The surface this binder covered brought together parts of several helices, a short stretch of strand and loops bearing a tryptophan and prolines, with charged side chains of both signs among them. It belonged to a Grx4 family monothiol glutaredoxin from a Marinimicrobia bacterium. Every structure and binding effect described here was computed, and none was measured.

The target sequence: MVFIKGTKEMPMCGFSATVVNILNMYNLDYEFTNVLEDPNIRLKLSEFSNWPTIPQLFHNGELIGGCDITVELHNSGELKKIFEQ

The starting 92-residue minibinder: SLYRELAREARRIRRRHNSLLADELIEGFLSLAELVPPEEIERRFNRYVDELIARRPDISPAFARDLREFIRLVRRAAEAGVDFAAVAAEQR

Here is the predicted structure of the unmutated complex.
């Protein structure tokens, strides 16, 4: 699950676009939530995850990170290992 | 004005630390400040800084310190009724 601004086909901010582009490099069947549909989604998400930014990437119910952390994990090869779990 | 002080401090932090992480966090704080009651800002946003340090122990103490000072300014700006959407738009 990834929480983004916009959709997988049309991300609405550069941070969301970056994470979607990374995820599309992995042959994954992933779900998304567009936080722009309801401001309460972002508010409740930040409280649940204890993280303030959009996008937010989750794997197996745990927050992986936002844009910066996802990029770093991708570039280091660690993101591939996480998805192989 | 608090509006201009907030916008100037956001730019200063982004330039001083010059990173994707700094850009992302400043946008996140400004966007969330519009949704969070002013009296909750310091408690909530300082927890986010604590989580950042836990996940990225390699960040500089100066960056963490700048974020905590910025949070105090965000709380004051929220109490004064500053338009955070306008501040965020100015950062682009």
């Amino acid at each position: 699950m990834v929480f983004i601004k916009g959709t997988k086909e049309m991300p609405m901010c550069g941070f969301s676009a970056t994470v979607v582009n990374i995820l599309n490099m992995y042959n994954l069947d992933y779900e998304f939530t567009n936080v722009l549909e309801d401001p309460n989604i972002r508010l409740k998400l930040s409280e649940f995850s204890n993280w303030p930014t959009i996008p937010q990437l989750f794997h197996n119910g745990e927050l992986i990170g936002g844009c910066d952390i996802t990029v770093e994990l991708h570039n280091s090869g660690e993101l591939k290992k996480i998805f192989e779990q | 004005s608090l509006y201009r002080e907030l916008a100037r401090e956001a730019r200063r932090i982004r330039r001083r630390h010059n990173s994707l992480l700094a850009d992302e966090l400043i946008e996140g704080f400004l966007s969330l400040a519009e949704l969070v009651p002013p009296e909750e800002i310091e408690r909530r946003f300082n927890r986010y800084v604590d989580e950042l340090i836990a996940r990225r122990p390699d960040i500089s103490p100066a960056f963490a310190r700048d974020l905590r000072e910025f949070i105090r300014l965000v709380r004051r700006a929220a109490e004064a009724g500053v338009d955070f959407a306008a501040v965020a738009a100015e950062q682009r």

The binder's second helix laid L20 and E24 against target F15 and C67, and L32 against target R42 and P52. Its third helix gathered Y48, E51, L52 and R55 around target W51. Each variant was made from the parent sequence, meaning the best design up to that point.

With S31E+V74I in place, the binder was predicted to bind more tightly. In helix 2, S31 had only grazed target K5 and R42, whereas the longer, negative glutamate formed salt bridges with both. That seemed the likelier source of the gain, since position 74 in helix 4 made no steady contact, though neither replacement was tried alone. Both were carried forward.

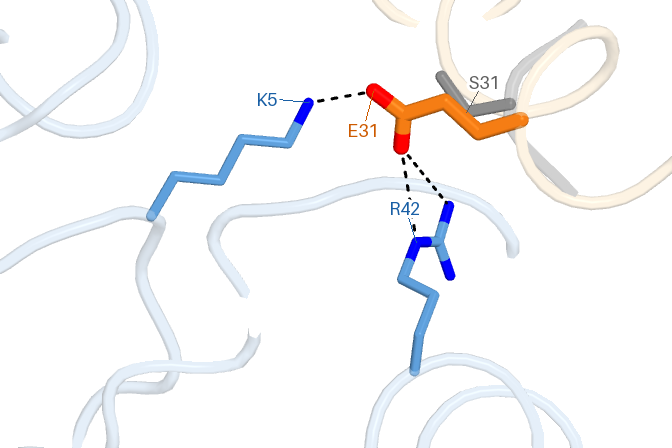
S31E beside target K5 and R42, with the old side chain gray, the new one orange and target residues blue. In every panel, a dashed line is a polar contact in that particular model; the text goes by what most predictions agree on, which may be fewer bonds.

All told, the S1H+R56H variant bound far more weakly in the model. Position 1 stayed off the target, but loop residue R56 had formed salt bridges with target D68 and E72. Histidine, shorter and mostly neutral, kept only the packing against target I69, suggesting that the charge pairing mattered.

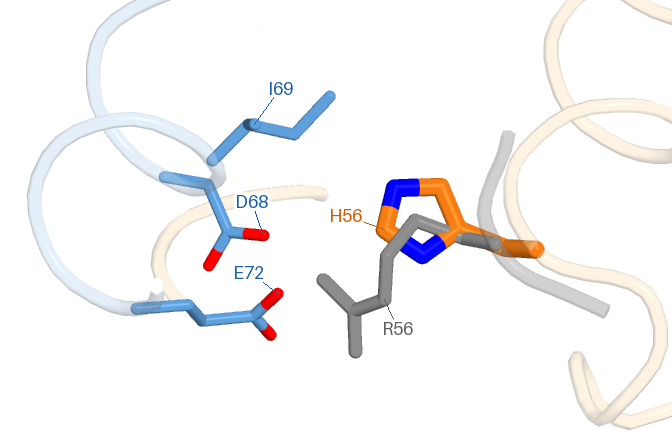
R56H with target D68, I69 and E72.

The E24Q+E27D+R55H variant showed much poorer predicted binding. Glutamine lost E24's hydrogen bonds to target T53 and the D68 backbone, though it still bonded to D68 in another way. The shorter D27 lost the salt bridge to target K5, and H55 gave up target W51, L63 and I69. Any of these losses could have contributed.

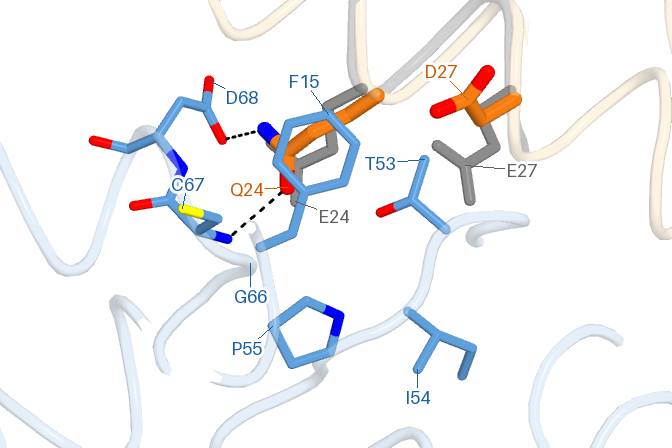
E24Q and E27D near target F15, T53, C67 and D68.

Making L32H+L35M+L52S was expected to compromise binding severely. The three leucines had supplied nonpolar contact: L32 and L35 around target R42 and L43, and L52 against target W51. The variant could not be placed reliably on the target, so there were no new contacts to interpret.

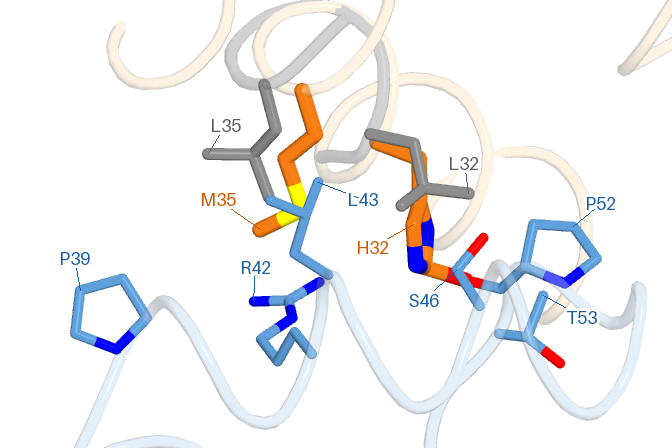
L32H and L35M with target R42, L43, S46 and P52.

Judged against the parent sequence, I59V+A64V conferred improved predicted binding. Neither loop position 59 nor position 64 in helix 4 touched the target steadily, before or after. Binder Y48 regained a hydrogen bond to target S46 and binder L32 slipped off target L43, but the contacts did not clearly explain the gain. This variant became the parent sequence.

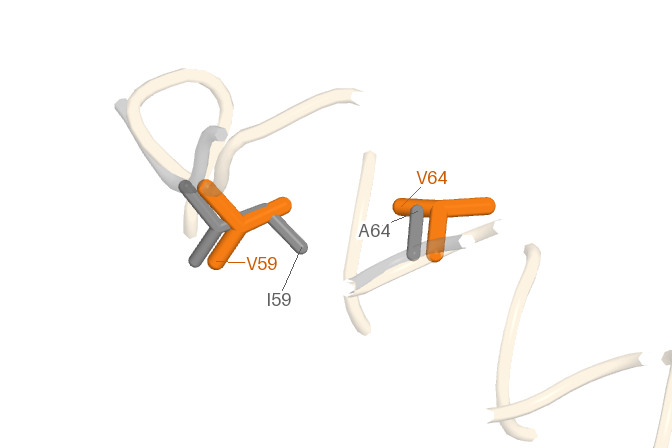
I59V and A64V, with no target residue near enough to draw.

Y48H+R56Y greatly weakened modelled binding. H48 kept the tyrosine's packing partners, trading a hydrogen bond to target S46 for bonds to target N50. Y56 hydrogen-bonded to target D68 but, being uncharged, could replace neither salt bridge. Losing R56 again accompanied a large drop, although the smaller, more polar ring at 48 may have shared the blame.

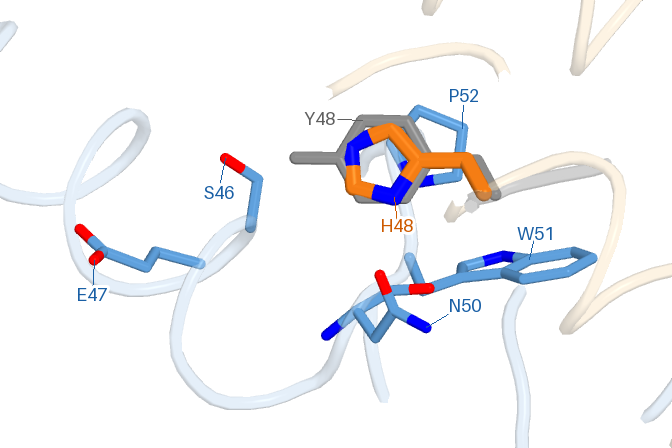
Y48H among target S46, N50, W51 and P52.

Once N46H+L52A+Q91N was introduced, the binder was predicted to hold the target more tightly. Positions 46 and 91, in helices 3 and 5, made no steady contact. Alanine at 52 still touched target W51, and binder L21 now reached that ring too. The smaller side chain may have let the helices settle around it. All three replacements entered the parent sequence.

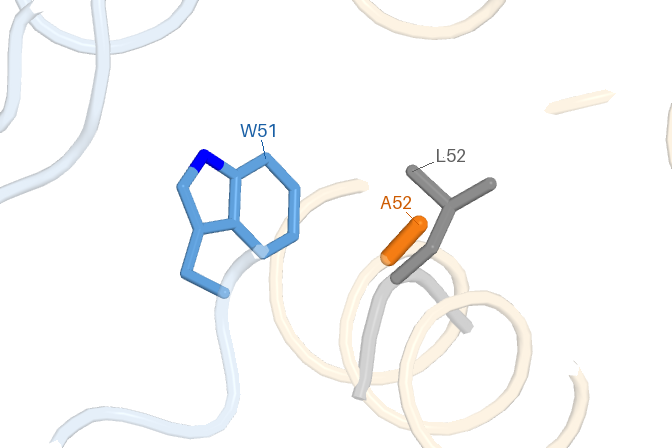
L52A against target W51.

Overall, the E27Y+L35K variant was computed to bind far more weakly. Tyrosine stayed against target F15 but forfeited E27's salt bridge to target K5. L35 had rested on target R42, while lysine scarcely reached it, plausibly because the two positive charges repelled.

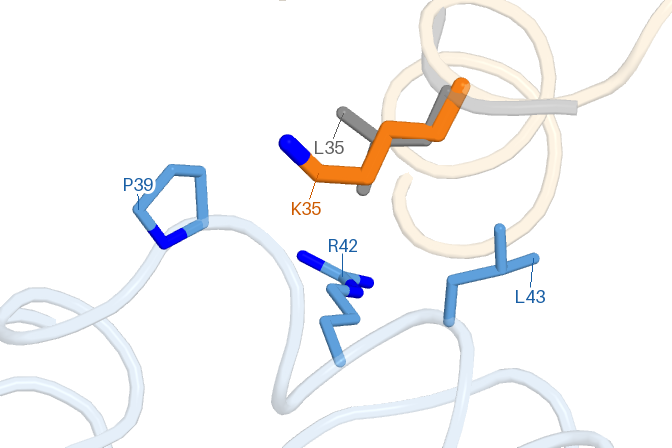
L35K near target P39, R42 and L43.

The R43W+Y48F variant showed essentially unchanged predicted binding. Position 43 in helix 3 remained out of contact. Phenylalanine lost the hydrogen bond to target S46 but preserved the packing against target S46, N50, W51 and P52, suggesting that the ring mattered more than its hydroxyl. The parent sequence stayed as it was.

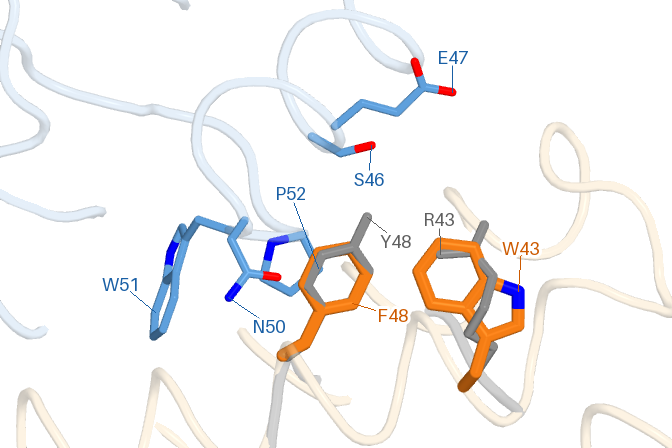
Y48F and R43W with target S46, E47, N50, W51 and P52.

If E24H+E31K were made, the prediction indicated, binding would be badly compromised. E24 had accepted hydrogen bonds from target T53 and the backbone of C67 and D68, a role well suited to a carboxylate. K31 reversed the charge facing target K5 and R42. No trustworthy bound arrangement emerged, and either change could have been responsible.

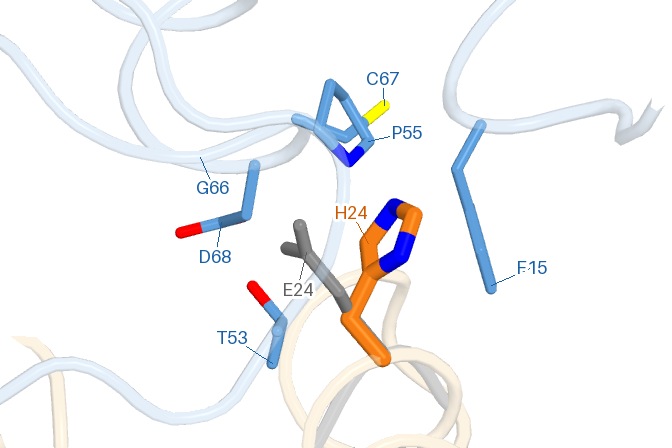
E24H laid onto the parent sequence's pose, near target F15, T53, C67 and D68.

Compared with the parent sequence, E31D+L35I conferred diminished predicted binding. Aspartate kept both salt bridges to target K5 and R42 but no longer packed against R42, while isoleucine added contact with target P39 and L43. These contacts offered no clear explanation, though the acid's shorter reach or isoleucine's poorer fit to a helix may have counted.

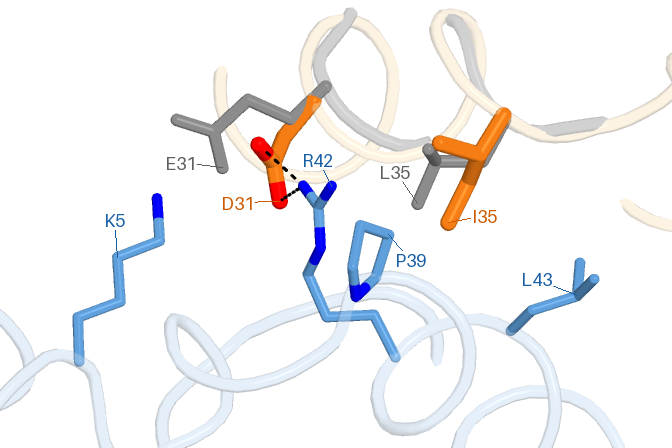
E31D and L35I with target K5, P39, R42 and L43.

V36Y+A52R weakened predicted binding. Loop residue 36 went from brushing target L43 to packing against it and hydrogen-bonding to target E47, and R52 reached beyond target W51 to S49, N50 and L63. However, binder E24 lost its bond to target T53 and sat near the like-charged target D68, while binder Y48 lost its bond to target S46. The added bulk may have shifted the binder out of position.

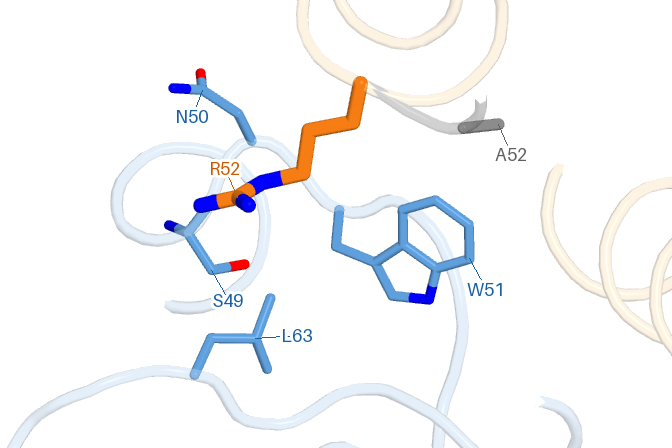
A52R beside target S49, N50, W51 and L63.

Once it carried G28S+E31Y+Y48F, the binder was expected to bind much more loosely, and its position on the target was uncertain. G28 in helix 2 had lain close to target R42, P52 and T53, perhaps leaving little room for a side chain, and Y31 removed the charge paired with target K5 and R42. Since Y48F had been tolerated earlier, the other two were the likelier causes.

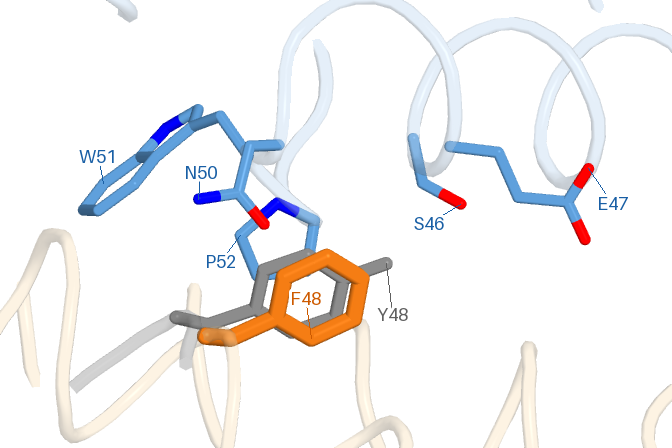
Y48F with target S46, N50, W51 and P52.

Taken as a whole, the E24D+L32Q+R55K variant bound far more weakly in the prediction, with no dependable placement. Aspartate shortened the acid that had reached the backbone of target C67 and D68, glutamine put a polar group where leucine had met target P52, and lysine lacked the flat, multiply hydrogen-bonding tip that arginine offered near target L63 and I64. Their effects could not be separated.

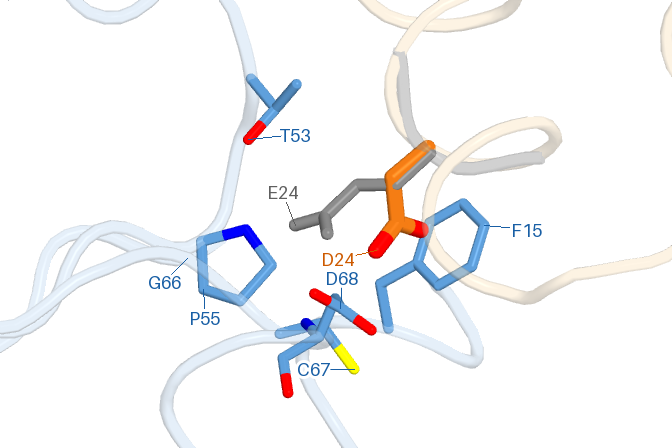
E24D laid onto the parent sequence's pose, beside target F15, T53, C67 and D68.

The F29L+A52L+N91L variant showed poorer modelled binding. L29 in helix 2 still met target P52, L52 still met target W51, and position 91 stayed clear. The losses fell on neighbours: binder L21, D23 and L25 came away from target W51, F15 and P52, respectively. The L21 loss fitted the idea that alanine at 52 had made room for it.

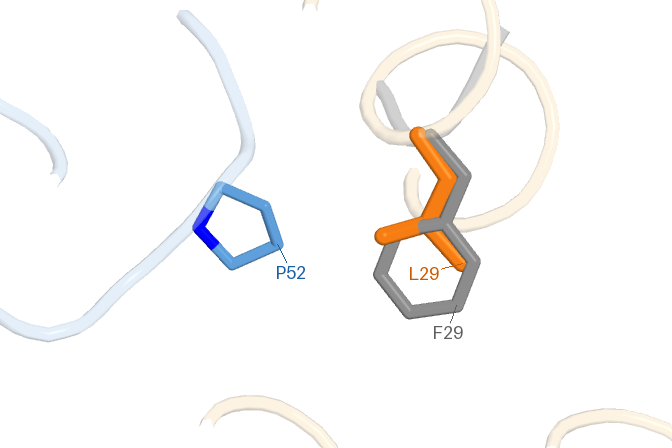
F29L against target P52.

Making L20Q+E51M was predicted to impair binding. L20 had covered target F15, C67, D68 and V71, a largely nonpolar patch, and the polar glutamine retained only D68. Methionine at 51 still lay against target W51 but lost the hydrogen bond to target N50. Both were plausible costs.

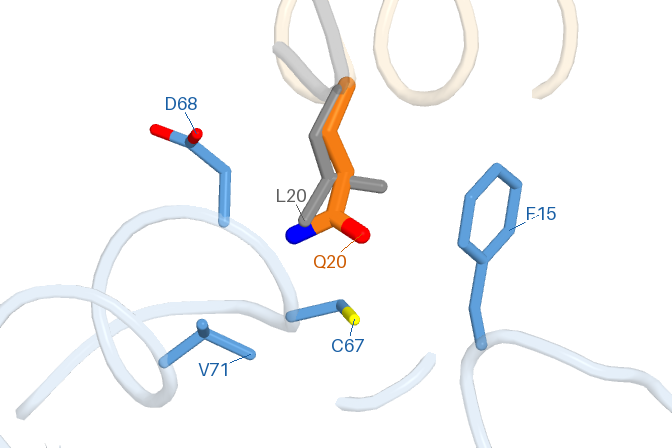
L20Q with target F15, C67, D68 and V71.

Set against the parent sequence, E31D+E51D conferred greatly diminished predicted binding. D31 kept the salt bridge to target K5 but lost target R42, and D51 stayed on target W51 without bonding to target N50. Binder L21 also left W51. With both charges preserved, side-chain length appeared to matter.

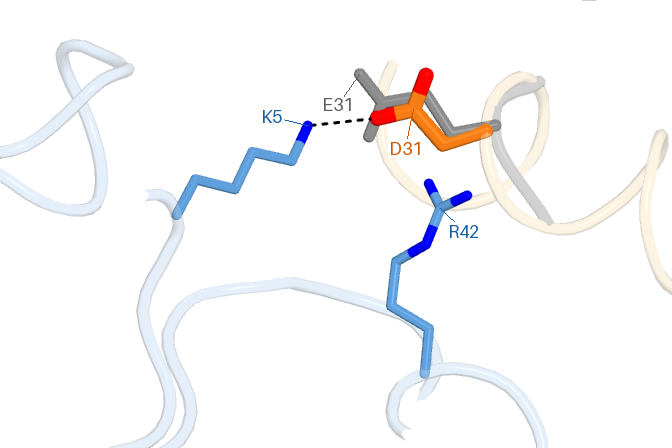
E31D near target K5 and R42.

L32I+A52K sharply weakened computed binding. Isoleucine kept target P52 but exchanged target S46 for R42. Lysine stayed against target W51 and added a hydrogen bond to the target S49 backbone, yet binder E51 lost target W51 and binder R55 lost target L63. As with arginine, a long positive side chain at 52 may have displaced its neighbours, though L32I could also have contributed.

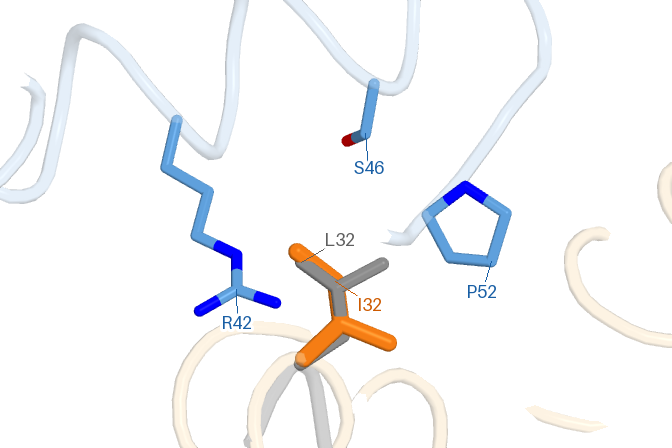
L32I with target R42, S46 and P52.

The best design was therefore S31E+N46H+L52A+I59V+A64V+V74I+Q91N, predicted to bind far better than the start, with a confidently modelled interface.

Its sequence: SLYRELAREARRIRRRHNSLLADELIEGFLELAELVPPEEIERRFHRYVDEAIARRPDVSPAFVRDLREFIRLIRRAAEAGVDFAAVAAENR

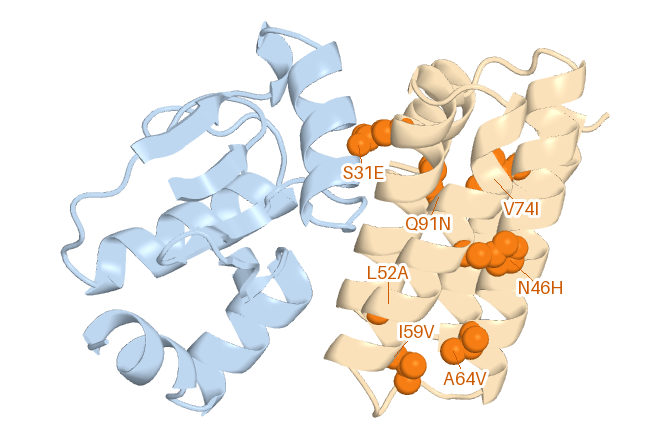
The final complex, with the target pale blue, the binder pale orange and side chains that differ from the start as orange spheres.

Against this target, the predictions favored long, complementary charges: binder E27 for target K5, binder E31 for target K5 and R42, and binder R56 for target D68 and E72. They also favored side chains that reached the target's backbone, with binder E24 at C67 and D68 and binder R55 at L63 and I64, along with binder E51 bonding to target N50.

For packing, they favored leucine at binder position 20 over target F15 and V71, leucines at 32 and 35 near target P52 and R42, and tyrosine or phenylalanine at 48 with a small residue at 52 around target W51. Because replacements came in groups, these preferences remained inferences. The changes to avoid appeared to be shortening, neutralizing or reversing the paired charges, making the contact leucines polar, and crowding target W51, where new contacts came at the expense of established ones.